# Pairing a Strand, Covering a Helix: A Minibinder on RusA

The target is RusA, a crossover junction endodeoxyribonuclease from Pasteurellaceae, an enzyme that cuts Holliday junctions. The site combines three kinds of chemistry. One strand, Thr3 to Leu9, offers backbone groups that can pair with a strand from a partner. Beside it, a helix presents the greasy side chains of Ala39, Leu42 and Leu43. At the end of that helix sit the positive Lys45 and the polar Asn46. A binder must satisfy hydrogen bonds, cover oily surface and manage charge, all within a small area.

Everything below, structures and outcomes alike, was computed; nothing was measured in an assay.

Target sequence: MVTEVILELPYPPTVNHYWKHTRSGIHYVTAKGKAFQQAVCLLVKNAKQFKGKVALVVDIYPPDKRKRDIDNVFKALFDGLVKSGVIADDSLIDKLTAEKFDAVKGGKVVVRIRELQ

Starting minibinder: MRFRLGDYTVDLEYKERDGLYYARVTVYDKNGRLIGSLQIIDSNRERVLLFVKNFRFVAAEVEAA

Predicted structure:
Amino acid sequence: MVTEVILELPYPPTVNHYWKHTRSGIHYVTAKGKAFQQAVCLLVKNAKQFKGKVALVVDIYPPDKRKRDIDNVFKALFDGLVKSGVIADDSLIDKLTAEKFDAVKGGKVVVRIRELQ
Amino acid sequence: MRFRLGDYTVDLEYKERDGLYYARVTVYDKNGRLIGSLQIIDSNRERVLLFVKNFRFVAAEVEAA
């Protein structure tokens, strides 16, 4: 018995475009960050919610050929997965595989989620 | 199957192959731009059919309005 969820998502915003802070020091999620969260929530609304440890496979398709660190997408991506409830907490990601592919217009990430044990 | 959900267009697919059950939802915004997709792959047919039924139920309510 195997359960697997595969998500094709918009390219996540970078940390600096996902979170900002107010003059009082409060962190908030930007409009780009909220749009990303809403996309994840919409897609997973009726899907399995993983309660335990998970393995993630992340295929990254950048929006252009500019130099980008492979981990640039992780903070926003993991926050979106947790906020949507599809995974319970990012501390439960015990296995992470990531690969950067050729750029595609607009960019995207493809995330495969399966339960460990 | 394709239907509207508010400002979104949703494409829902289901298939069975080799003892596995697949459902895919693909969502587009009001301008036809792809927002994203989700695919569920499961050996438990009932979990996949429940996912499909939940989307079809929502679609039936929208089209009836």

The starting binder laid its fourth strand alongside the target strand, with backbone pairing from Ser37, Gln39, Ile41 and Ser43 to Glu8, Ile6, Glu4 and Val2. Its helix covered Asn46 and Ala47. Each round below tested substitutions on the incumbent, the best design so far.

## The middle of the pairing strand

The first round made one substitution, L38G. Leu38, in the binder's pairing strand, lay against the target's Val5, Leu7, Leu43, Val44 and Ala47. What L38G produced, where the target was concerned, was essentially unaltered predicted binding, so the incumbent stayed. Gly38 only grazed Ile6, Leu7 and Leu43. Losing so much contact at no predicted cost is something the contacts do not explain.

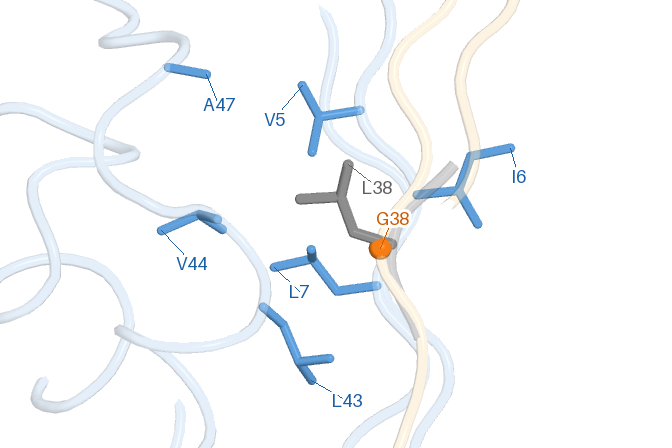
L38G, with the old side chain in gray, the new residue in orange and target residues Val5, Ile6, Leu7, Leu43, Val44 and Ala47 in blue. Here and below, any dashes link polar atoms that lie close in one sampled model; the discussion ignores those that don't recur across predictions.

The next round returned to Leu38 with L38T and added Q39L. Gln39 paired through its backbone with the target's Ile6. For the binder in complex with the target, the double variant was predicted to be an affinity-enhancing change, and it became the incumbent. The Thr38 side chain hydrogen-bonded to the backbone of Leu43 and still met Leu7; Leu39 kept the backbone pairing and now covered Ile6. A likely reason is that each new side chain suited its neighbor, polar to polar and oily to oily, though the pair was not separated here.

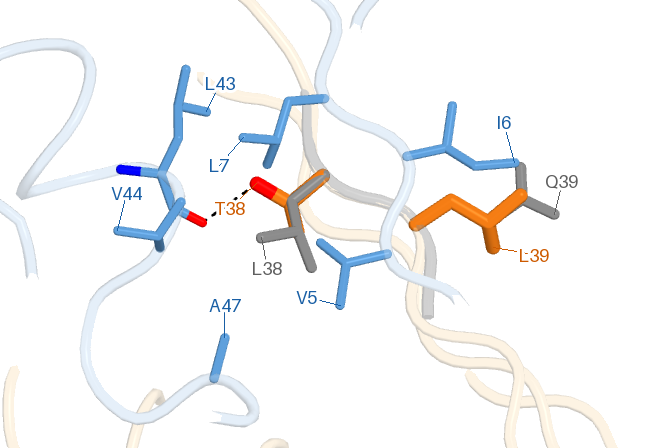
L38T and Q39L beside target residues Val5, Ile6, Leu7, Leu43, Val44 and Ala47.

## The loop before the strand, and the helix

L34V changed a loop residue that made only light contact with the target's Glu8. Set against the incumbent, the variant was predicted to underperform it, and it was dropped. Val34 made no lasting contact with the target, perhaps because its shorter side chain no longer reached.

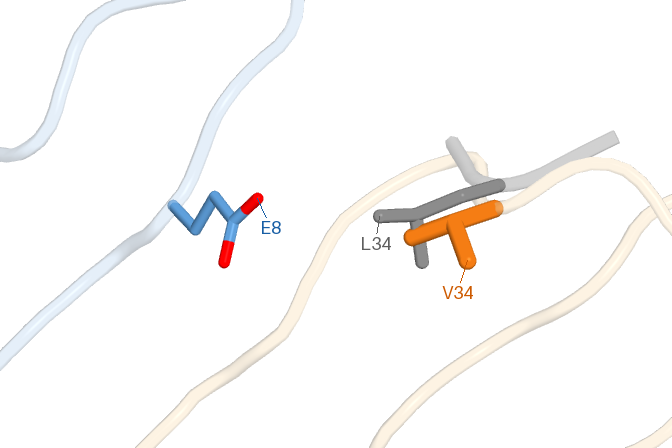
L34V beside target residue Glu8.

N54G moved to the binder's helix, where Asn54 rested on the target's Asn46. Regarding the target, the N54G variant was a better predicted binder than the incumbent, and it was carried forward. Gly54 merely skimmed Lys45 and Asn46, so the contacts do not account for the gain.

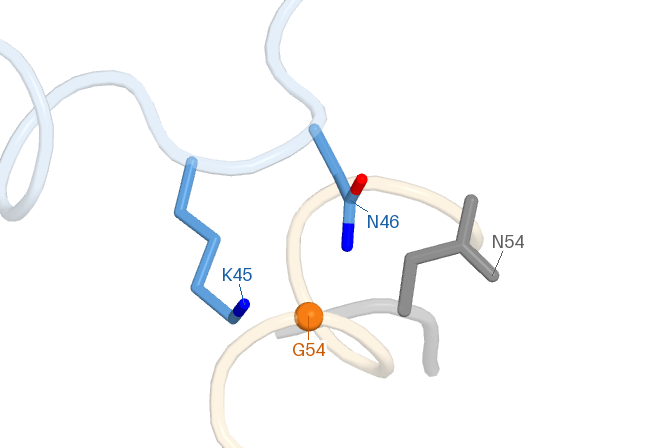
N54G beside target residues Lys45 and Asn46.

Three helix substitutions followed together: L50S, G54E and F55Y. Leu50 brushed Asn46, Gly54 skimmed Lys45 and Asn46, and Phe55 lay against Lys45. What the set produced, where the target was concerned, was weaker predicted binding, and the incumbent stayed. Yet Tyr55 gained hydrogen bonds to the backbone of Leu42 and Leu43 while keeping Lys45, and Glu54 came near that lysine. Ser50 lost its light contact. These contacts do not explain the decline, and no single change can be blamed.

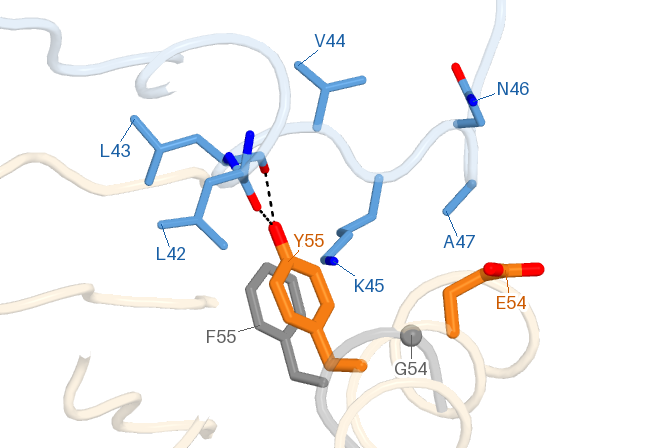
F55Y and G54E beside target residues Leu42, Leu43, Val44, Lys45, Asn46 and Ala47.

## The strand edges and the charged corner

The next set was L20W, G36L and I41R. Leu20 covered the target's Val2, Gly36 sat lightly against Glu8 and Leu43, and Ile41 paired through its backbone with Glu4. For the binder in complex with the target, this was predicted to be a strongly affinity-reducing change, and it was rejected. The variant could not be placed reliably on the target, so no new contacts can be read. All three substitutions added bulk, which may have spoiled the fit, but the set does not show where.

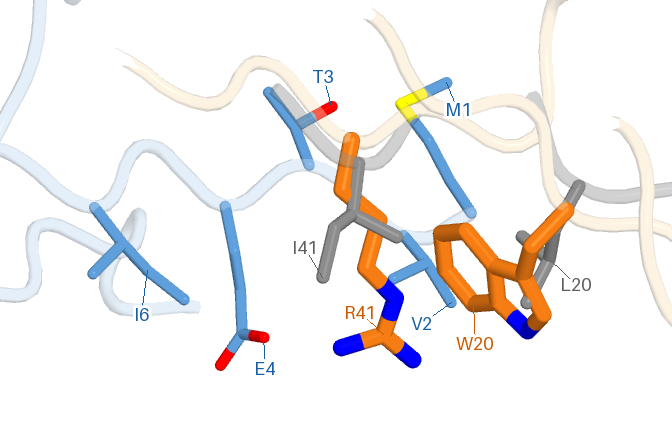
I41R and L20W, with the variant laid onto the earlier design's pose, beside target residues Met1, Val2, Thr3, Glu4 and Ile6.

T38L then changed position 38 alone, with Leu39 in place. Thr38 touched Leu7 and hydrogen-bonded through its side chain to the backbone of Leu43. Against the incumbent, T38L was predicted to underperform, and Thr38 stayed. Leu38 covered Val5, Leu7, Leu43 and Val44 but had no hydrogen bond. The inference is that the polar link was worth more here than the added oily contact.

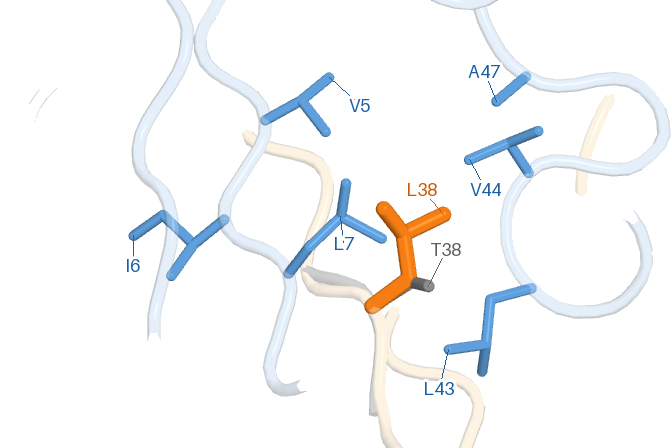
T38L beside target residues Val5, Ile6, Leu7, Leu43, Val44 and Ala47.

I41F and R47W came as a pair. Ile41 paired with Glu4; Arg47, on the helix, hydrogen-bonded to Thr3 and lay along Lys48, whose like charge was close. Regarding the target, the double variant was a far worse predicted binder than the incumbent, which remained. Phe41 kept its backbone pairing and leaned on Glu4, while Trp47 covered Met1 and Lys48. Ser43 nearby lost its hydrogen bonds to Val2. Tryptophan's bulk may have disturbed that corner, though Phe41 could equally have contributed.

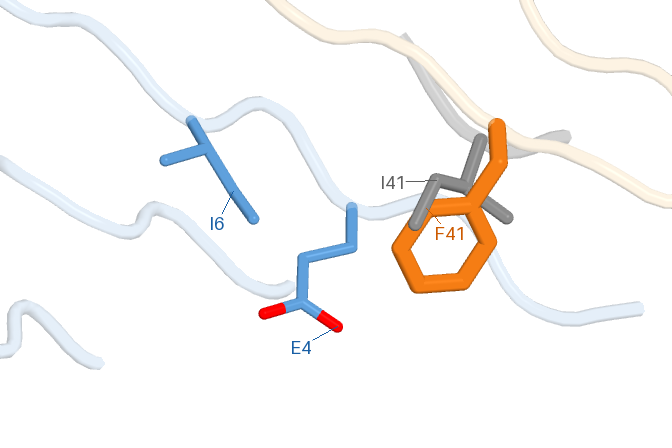
I41F beside target residues Glu4 and Ile6.

## The leucine patch and the strand's ends

V27R was combined with L50F. Val27 covered the target's Leu42 and Leu43, and Leu50 brushed Asn46. What the pair produced, where the target was concerned, was weaker predicted binding, so neither was kept. Arg27 still covered both leucines and hydrogen-bonded to the backbone of Leu42; Phe50 now lay against Asn46. A charged group beside two oily side chains may have cost more than its new bond returned, but Phe50 was not tested separately.

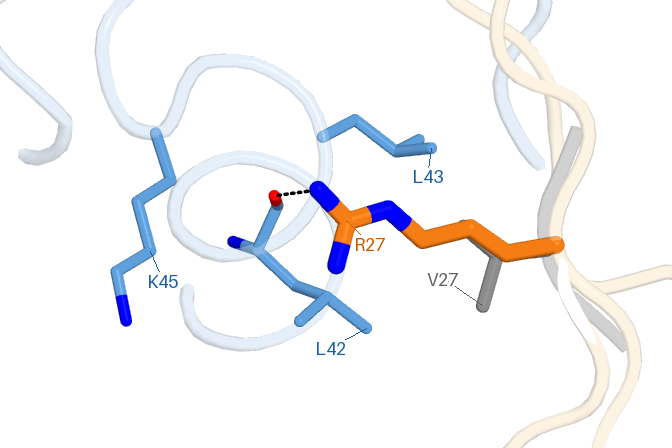
V27R beside target residues Leu42, Leu43 and Lys45.

I35V came with V58S. Ile35 covered the target's Ala39, while Val58, on the helix, had no lasting contact. For the binder in complex with the target, the double variant was predicted to be an affinity-neutral change, and the incumbent held. Val35 lightly touched Glu8, Pro10 and Ala39, and Ser58 settled against Lys45. A small loss may have offset a small gain, but the pair cannot show it.

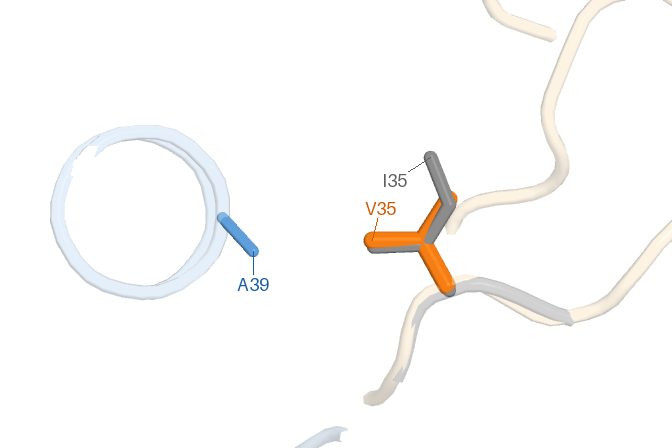
I35V beside target residue Ala39.

S43I was paired with G54Q. Ser43, in the loop after the strand, joined Val2 through both backbone pairing and a side-chain hydrogen bond to the target's backbone; Gly54 skimmed Lys45 and Asn46. Against the incumbent, the pair was predicted to underperform, and it was set aside. Ile43 only grazed Val2, whereas Gln54 gained a hydrogen bond to Asn46. Isoleucine's side chain cannot hydrogen-bond, a plausible part of the loss.

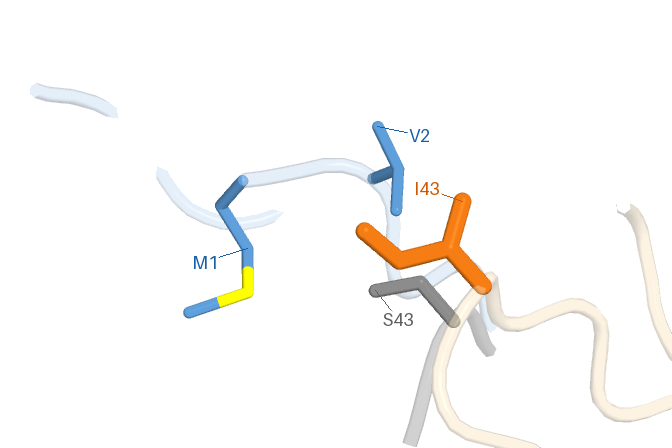
S43I beside target residues Met1 and Val2.

## The far side of the helix

D7E, V58S and E63N were made together, at three positions without lasting target contact. Regarding the target, the triple variant was a better predicted binder than the incumbent, and it took that place. Ser58 rested against Lys45, and the backbone of Gly54 gained a hydrogen bond to Asn46; Glu7 and Asn63 still touched nothing steadily. A small polar residue plausibly suits the rim near Lys45, but the set does not isolate V58S.

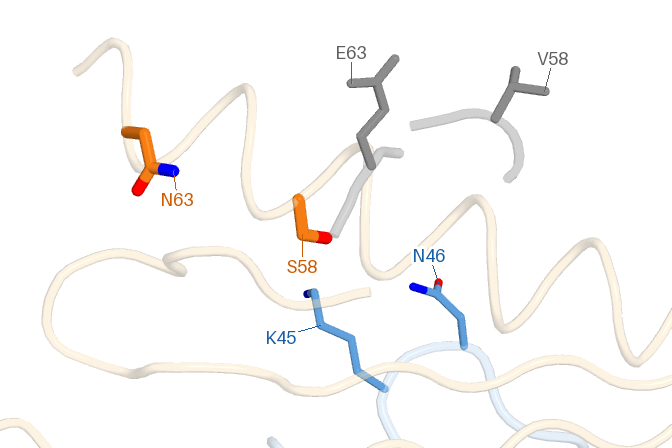
V58S and E63N, with the old binder laid onto the new pose, beside target residues Lys45 and Asn46.

## Back along the pairing strand

Four substitutions came next: I35P, L39M, D42I and S43V. Ile35 lightly touched Glu8, Leu9, Pro10 and Ala39; Leu39 paired with Ile6 and covered it; Asp42 hydrogen-bonded to Thr3; Ser43 paired with Val2. What the set produced, where the target was concerned, was much weaker predicted binding, and it was discarded. The model gave no dependable placement. Proline is a poor fit within a strand and may have been enough to cause this, but the other three changes share the suspicion.

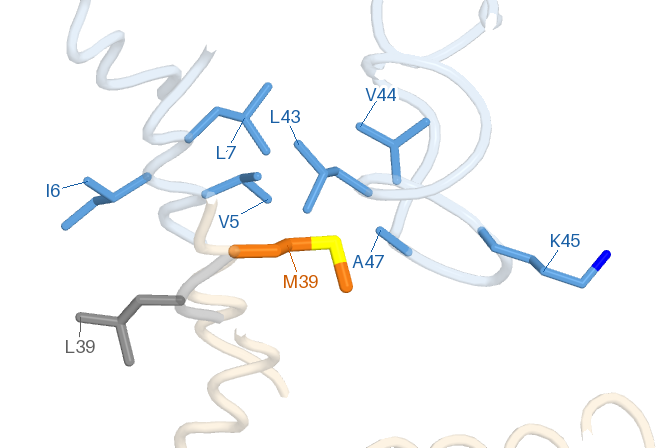
L39M, with the variant laid onto the earlier design's pose, beside target residues Val5, Ile6, Leu7, Leu43, Val44, Lys45 and Ala47.

## The helix core and the first strand

L5M, V52I, F55V and V62A followed. Leu5 grazed Leu42, and Phe55 lightly touched Leu42, Leu43, Lys45 and Asn46; Val52 and Val62 had no lasting contact. For the binder in complex with the target, the set was predicted to be an affinity-enhancing change, and it became the incumbent. Met5 now covered Leu42, Val55 rested on Asn46, and Ser58 hydrogen-bonded to Asn46. Arg47 also moved away from Lys48, and easing that like-charge contact may have helped, though credit cannot be divided.

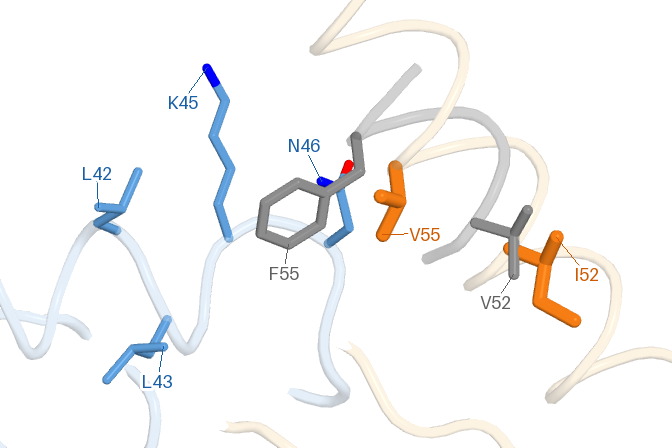
F55V and V52I beside target residues Leu42, Leu43, Lys45 and Asn46.

The next set was M5I, Y8I, G36L and S58R. Met5 and Tyr8 both covered Leu42, Gly36 sat lightly against Glu8 and Leu43, and Ser58 hydrogen-bonded to Asn46. Against the incumbent, the set was predicted to underperform badly, and it was rejected. Again the variant had no trustworthy placement. Leucine at position 36 was common to two such failures, so its bulk is a suspect, but never an isolated one.

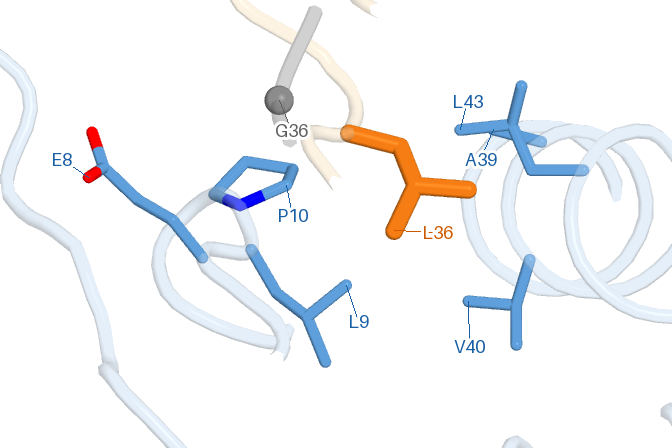
G36L beside target residues Glu8, Leu9, Pro10, Ala39, Val40 and Leu43.

## The sheet face over the leucines

V25Q was joined by I40V. Val25 had no lasting target contact; Ile40 covered Val5 and Ala47. Regarding the target, the double variant was a better predicted binder than the incumbent, and it was carried forward. The Gln25 side chain hydrogen-bonded to the backbone of Leu43, which valine could not do, while Val40 only grazed Glu4 and Ala47. The new bond is the likelier source of the gain, though the two were not tested apart.

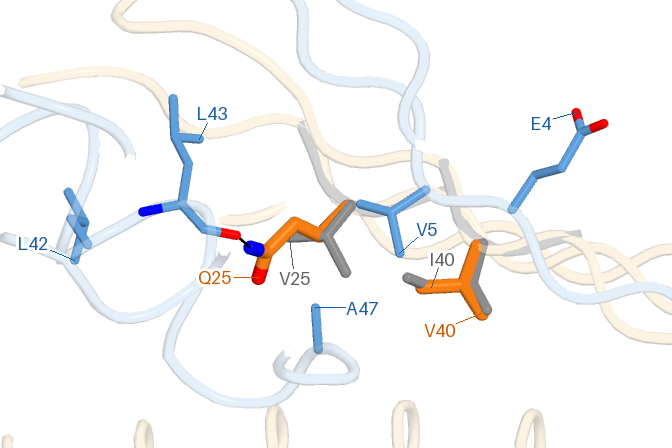
I40V and V25Q beside target residues Glu4, Val5, Leu42, Leu43 and Ala47.

G36A and R47E were tried together. Gly36 sat lightly against Glu8 and Leu43, and Arg47 against Met1 and Thr3. What the pair produced, where the target was concerned, was much weaker predicted binding, and the incumbent stayed. Ala36 pressed on Leu43, but Glu47 lost its contacts, Gln25 lost its hydrogen bond, and Tyr8 and Val27 lost their hold on the leucines. Even a methyl group at position 36 may have crowded the sheet, though the reversed charge at 47 is an equal suspect.

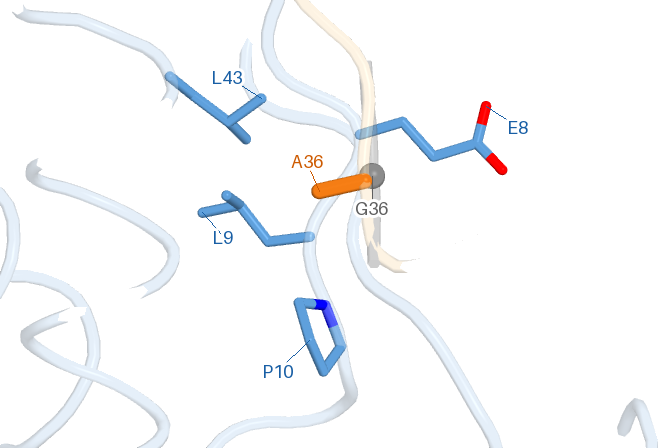
G36A beside target residues Glu8, Leu9, Pro10 and Leu43.

T38I and V40I were also made together. Thr38 held Leu7 and the backbone of Leu43; Val40 grazed Glu4 and Ala47. For the binder in complex with the target, this was predicted to be an affinity-neutral change, and the incumbent was retained. Ile38 covered Val5, Leu7 and Val44, and Ile40 covered Ala47, but the hydrogen bond from position 38 was gone, as was Ser37's to Glu8. Added oily contact may have balanced the lost polar links.

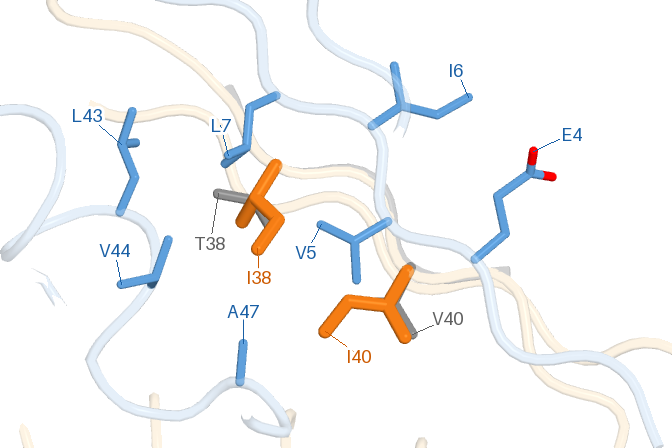
T38I and V40I beside target residues Glu4, Val5, Ile6, Leu7, Leu43, Val44 and Ala47.

The best design overall was the one that gained V25Q and I40V, predicted to bind far better than the starting binder.

Final design: MRFRMGEYTVDLEYKERDGLYYARQTVYDKNGRLIGSTLVIDSNRERVLLFIKGVRFSAAEANAA

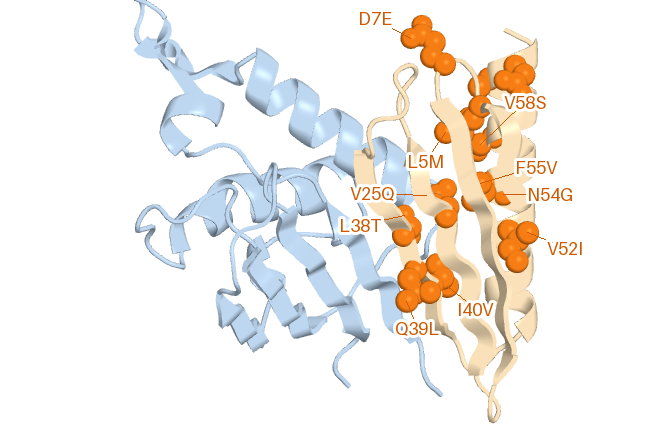
The whole final complex, target pale blue and binder pale orange, with side chains that differ from the start as orange spheres.

## What this target wants from a binder

The predictions favor a binder strand that pairs with the target's Val2 to Glu8 through Ser37, Leu39, Ile41 and Ser43. Within it, threonine at 38 is the best supported choice: it beat leucine in a direct test, although isoleucine tied when V40I came along. Leucine at 39 suits Ile6. Serine at 43 and aspartate at 42 supply hydrogen bonds to Val2 and Thr3, and every set that replaced them fared worse.

Over the target's leucines, the predictions favor Tyr8 and Val27 for oily contact and Gln25 for a hydrogen bond to the backbone of Leu43. Near Lys45 and Asn46 they favor small residues: glycine at 54, which alone improved on asparagine, and, less certainly, serine at 58 and valine at 55. Larger polar residues at 54 appeared only in sets that lost ground.

What to avoid is less firmly settled, because most failures came in groups. The predictions advise against any side chain at position 36, proline at 35, a charge at 27, and tryptophan or glutamate in place of Arg47. Contact alone was a poor guide: several variants touched more of the target and were still predicted to bind less well.